Biochemist: The target is a bacterial HTH hxlR-type domain-containing protein: MEKMTTQADCSHVECLREPPPEIAATLAVLDGKWKMLILWQLFRRTCRFNEMRRAIPGVSQHMLTVQLRELESEGIISRTVFPEVPPRVEYALTEHGRSLGHVMRALYEWGETHLARAPLSHPAKADAVQAENRI

The starting nanobody, numbered sequentially along its chain, is: QVQLQESGGGLVQAGGSLRLSCAASGISIDDVPVAWYRQTPGKQRERIAIILGENLIFYVDSVKGRFTISRDDAKNTMYLQMNSLIPEDTAVYYCNLALPVANTREHFWGRGTQVTVSS

Structural biologist: Every structure and binding effect we discuss is predicted by computation rather than measured.

Biochemist: The first trial changes the binder's G to D at position 53, in CDR2. What happens?

Structural biologist: It ranks far lower, so the starting design remains the incumbent. G53 only grazes the target's F43 and R44, and the variant has no reliable pose. Despite the nearby arginine, a short, charged side chain may be hard to accommodate beside the phenylalanine.

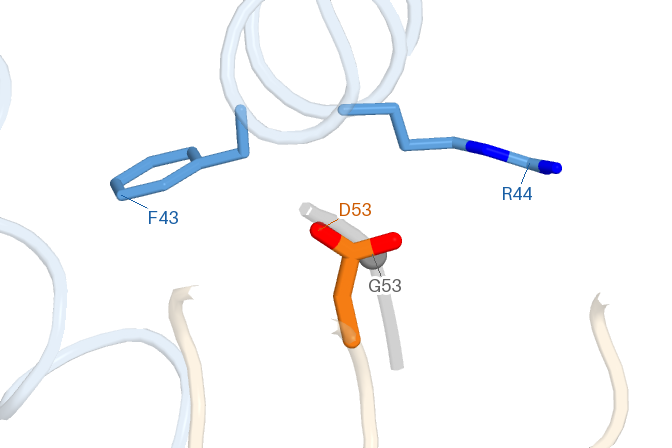
G to D at position 53, with the old residue gray, the new one orange and target F43 and R44 blue. Here and below, any dashes link polar atoms that lie close in one sampled model; a bond that most other predictions lack is treated as absent in the text.

Biochemist: What about E to N at position 54 with F to I at position 58?

Structural biologist: That is a much poorer predicted binder. In the incumbent's CDR2, E54 makes backbone hydrogen bonds with target F43 and R44, while F58 rests on target G101 and R105. The variant cannot be placed confidently, and neither change can be blamed alone.

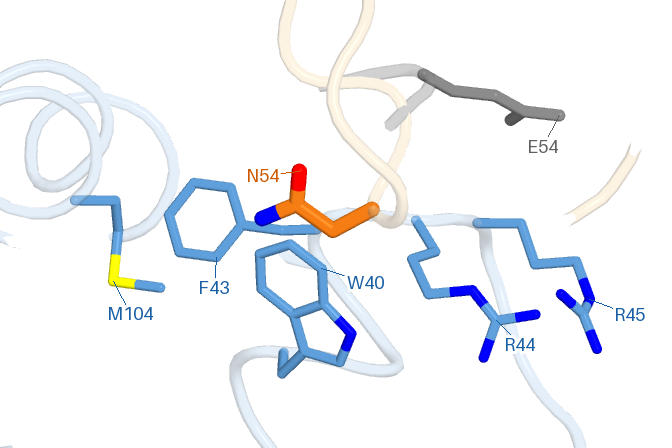
E to N at position 54, overlaid on the earlier pose, near target F43, R44 and R45.

Biochemist: And D to W at position 31, in CDR1, with L to Q at position 56, in CDR2?

Structural biologist: The modelled interface deteriorates sharply, leaving no dependable pose. D31 forms salt bridges with target R44 and R45, and L56 sits among target W40, F43, G101 and M104. Removing the charge and putting an amide into that nonpolar patch could both be costly.

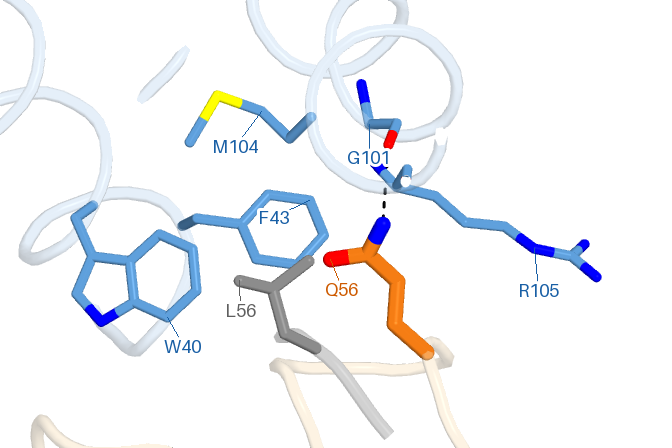
L to Q at position 56, with target W40, F43, G101 and M104.

Biochemist: Suppose we have L to F at position 56 and F to L at position 58?

Structural biologist: The swap ranks lower. F56 keeps target W40 and M104 but trades F43 and G101 for R105 and Y108; L58 also leaves target G101 for Y108. As the binder shifts, its framework R47 loses a salt bridge to target E109, and its I50 leaves Y108. Both positions stay hydrophobic, which suggests that shape matters too.

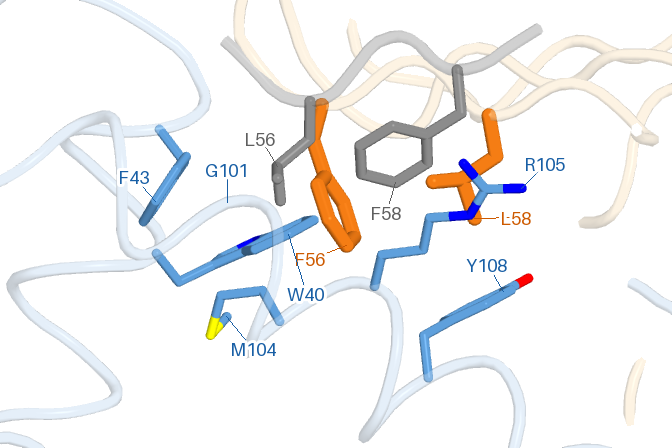
L to F at position 56 and F to L at position 58, with target W40, F43, G101, M104, R105 and Y108.

Biochemist: What does D to L at position 31 do by itself?

Structural biologist: It gives a poorer predicted binder. The salt bridges to target R44 and R45 disappear, and leucine finds no lasting contact. The pose also moves, bringing binder K64 near the similarly charged target R105. I infer that the acid helps anchor CDR1.

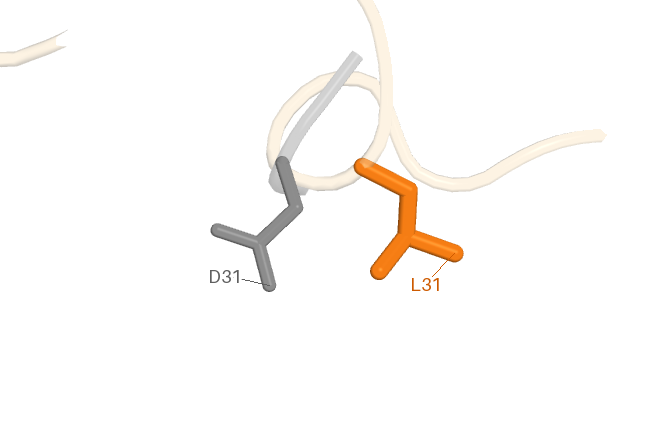
D to L at position 31, with the old binder overlaid on the new pose and no target residue close enough to draw.

Biochemist: How about F to L at position 58, plus N to K at position 103 and H to Y at position 107 in CDR3?

Structural biologist: The modelled interface deteriorates. L58 keeps target R105 but loses G101, and the CDR3 positions give up faint contacts with target L115, E112 and E132. A ring may cover the helix surface at G101 better, though this trial does not isolate that effect.

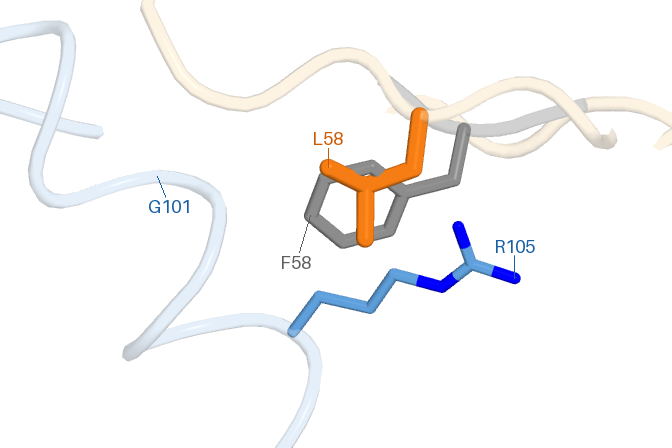
F to L at position 58, beside target G101 and R105.

Biochemist: What comes of G to Q at position 53?

Structural biologist: It ranks higher and becomes the incumbent. Where glycine hardly reaches the target, glutamine lies against W40, F43 and R44. The pose adjusts: binder D30 gains a salt bridge to target R44, although binder E54 loses its backbone hydrogen bonds. Given the aspartate result, a longer, neutral side chain seems to suit this space.

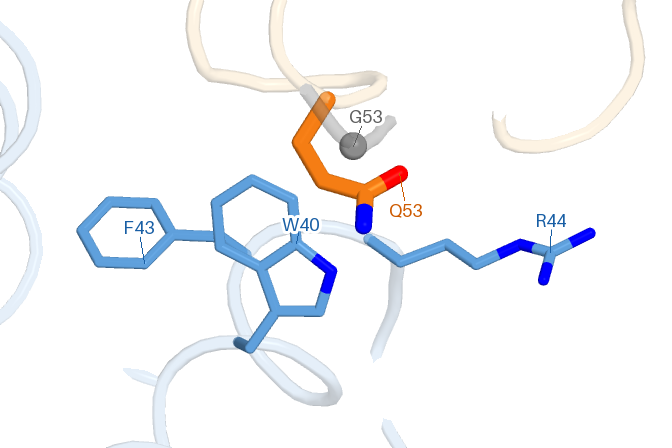
G to Q at position 53, with target W40, F43 and R44.

Biochemist: On that background, what about L to M at position 52, E to H at position 54 and F to I at position 58?

Structural biologist: Together they rank far lower. In the incumbent, L52 meets target Y108, E54 meets target R44, and F58 covers target G101 and R105. Without a trustworthy pose for the variant, I cannot say which change matters most.

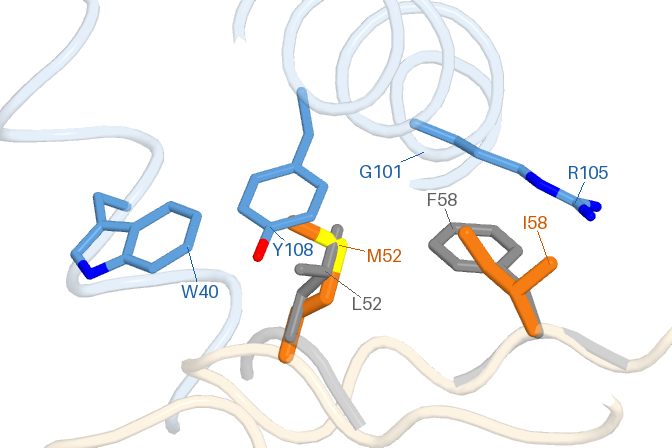
F to I at position 58 and L to M at position 52, overlaid on the earlier pose, with target W40, G101, R105 and Y108.

Biochemist: And D to L at position 31, I to L at position 50 and L to F at position 52?

Structural biologist: This is a far poorer predicted binder, with no convincing placement. It removes the D31 salt bridge to target R44 through a change already unfavorable alone. It also reshapes two CDR2 side chains that lean on target Y108, which may add to the damage.

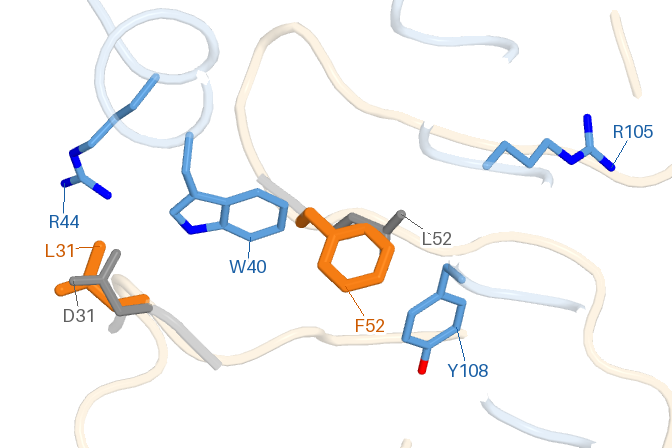
L to F at position 52 and D to L at position 31, with target W40, R44, R105 and Y108.

Biochemist: How do I to L at position 29 and N to L at position 55 fare?

Structural biologist: The modelled interface improves, and both are carried forward. Position 29 has no stable target contact before or after. L55 gives up asparagine's side-chain hydrogen bonds but keeps the backbone one to target F43, and nestles against F43 and R98. Binder Q53 gains a hydrogen bond to the backbone of target W40, while binder R47 loses target E109. Nonpolar packing at 55 is a plausible cause, but neither change is tested alone.

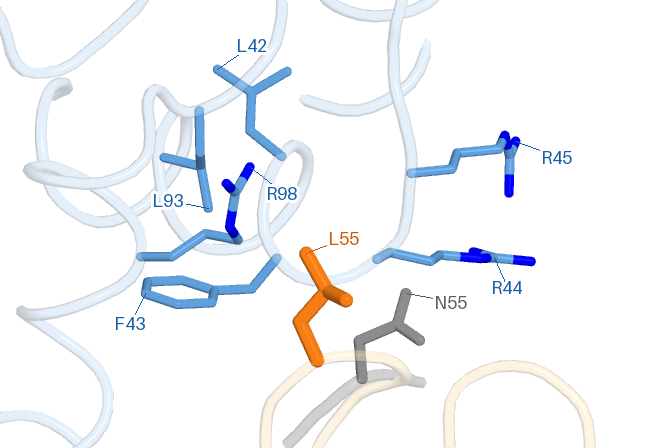
N to L at position 55, with target L42, F43, R44, L93 and R98.

Biochemist: What about N to G at position 103?

Structural biologist: It ranks about the same, so the incumbent stays. Either residue merely brushes target L115, suggesting that this side chain contributes little.

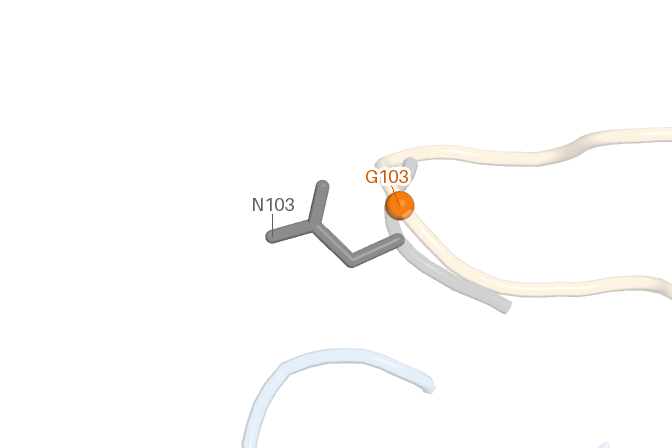
N to G at position 103, with the old binder overlaid on the new pose and no target residue within drawing range.

Biochemist: And D to N at position 31 with L to Y at position 52?

Structural biologist: The modelled interface deteriorates severely. Neutral N31 cannot keep the salt bridge to target R44. Y52 still meets target Y108 and adds a hydrogen bond to E109, but binder I50 loses Y108. Binder R47 switches from target E112 to E109 and approaches the target's positive R105. The new hydrogen bond apparently cannot offset the lost charge and rearrangement.

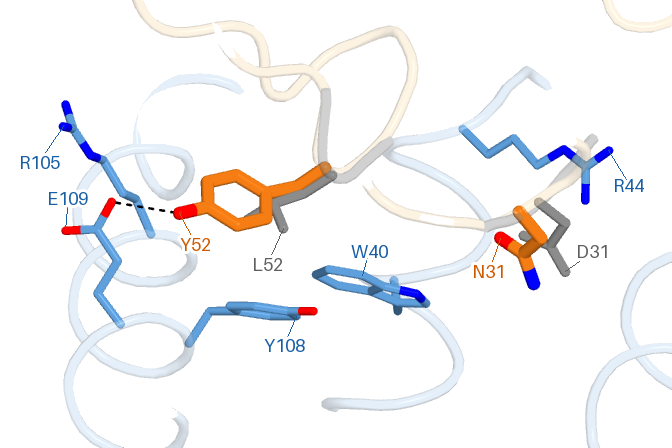
L to Y at position 52 and D to N at position 31, with target W40, R44, Y108 and E109.

Biochemist: What happens with A to I at position 98, in CDR3?

Structural biologist: The ranking is essentially unchanged, and alanine stays. It has no consistent target contact, and isoleucine only skims target Y108, probably burying too little surface to matter.

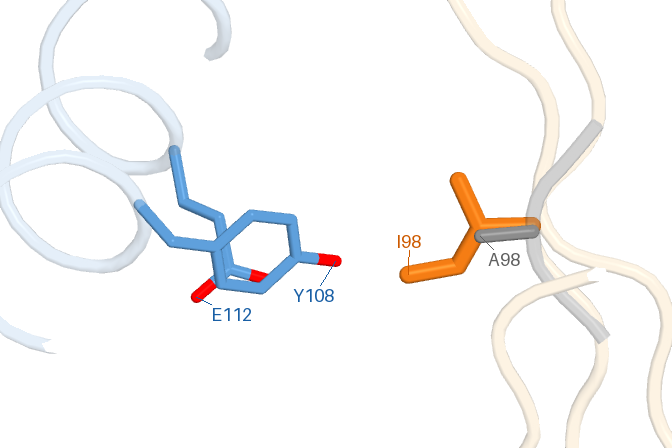
A to I at position 98, with the old binder overlaid on the new pose, near target Y108 and E112.

Biochemist: How about D to E at position 30, N to G at position 103 and H to D at position 107?

Structural biologist: That is a better predicted binder, and all three enter the incumbent. E30 keeps the salt bridge to target R44 and, being longer, also lies against it. G103 still just brushes target L115, and position 107 makes no persistent contact either way. In the shifted pose, the binder's own R105 gains a hydrogen bond to target Y108 and a salt bridge to E112. The benefit could come from either loop.

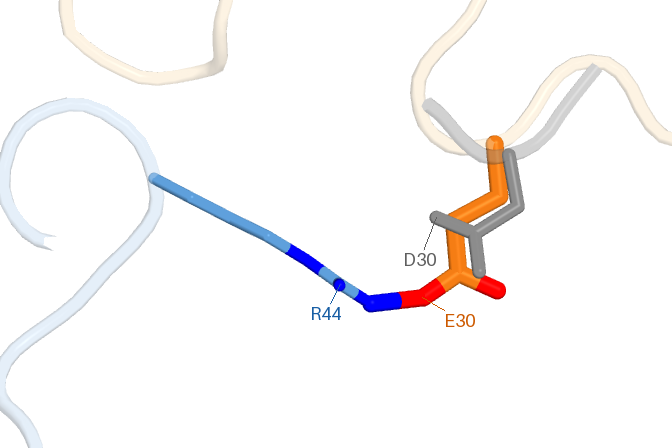
D to E at position 30, with the old binder overlaid on the new pose, beside target R44.

Biochemist: And L to Y at position 56 with Y to M at position 59?

Structural biologist: The pair ranks far lower and yields no reliable pose. L56 fits against target F43, G101 and M104, while Y59 uses its backbone to hydrogen-bond with target R105. Methionine retains that backbone, so I suspect the bulky tyrosine at 56, without proof.

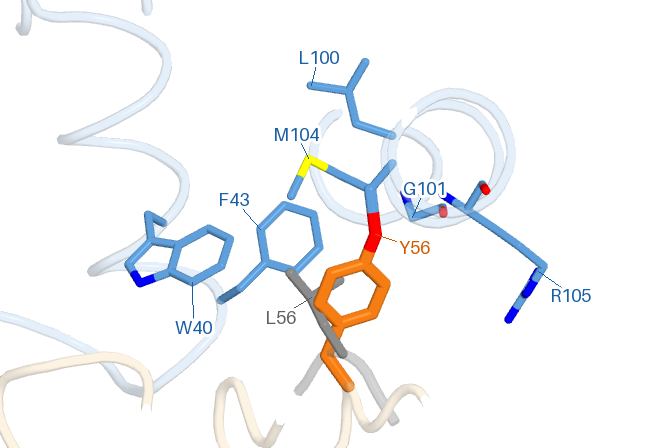
L to Y at position 56, with target W40, F43, G101 and M104.

Biochemist: Which design is best overall?

Structural biologist: The incumbent from trial 14, a far better predicted binder than the start, with a confidently modelled interface. It carries L29, E30, Q53, L55, G103 and D107: QVQLQESGGGLVQAGGSLRLSCAASGISLEDVPVAWYRQTPGKQRERIAIILQELLIFYVDSVKGRFTISRDDAKNTMYLQMNSLIPEDTAVYYCNLALPVAGTREDFWGRGTQVTVSS

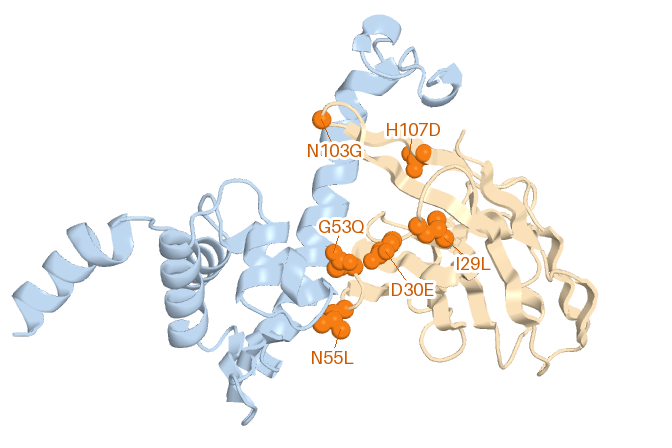
The final complex, with the target pale blue, the binder pale orange and side chains that differ from the start as orange spheres.

Biochemist: So what does this target want from a binder?

Structural biologist: The predictions favor a closely fitted, largely hydrophobic CDR2. That means aliphatic I50 and L52 on target Y108, neutral Q53 against target W40, F43 and R44, and L55 on target F43 with its backbone hydrogen bond intact. L56 and aromatic F58 cover the target helix around G101.

Around that core, they favor complementary charges: acids at binder positions 30 and 31 for target R44, and arginines at binder positions 47 and 105 for target E112. The changes tried alone at binder positions 98 and 103 matter little.

They argue against aspartate at 53 and against losing the acid at 31. Designs replacing L52, L56 or F58 all rank lower too, though always with several changes at once, so treat extra bulk or polarity at 52 and 56, and loss of the ring at 58, as likely risks.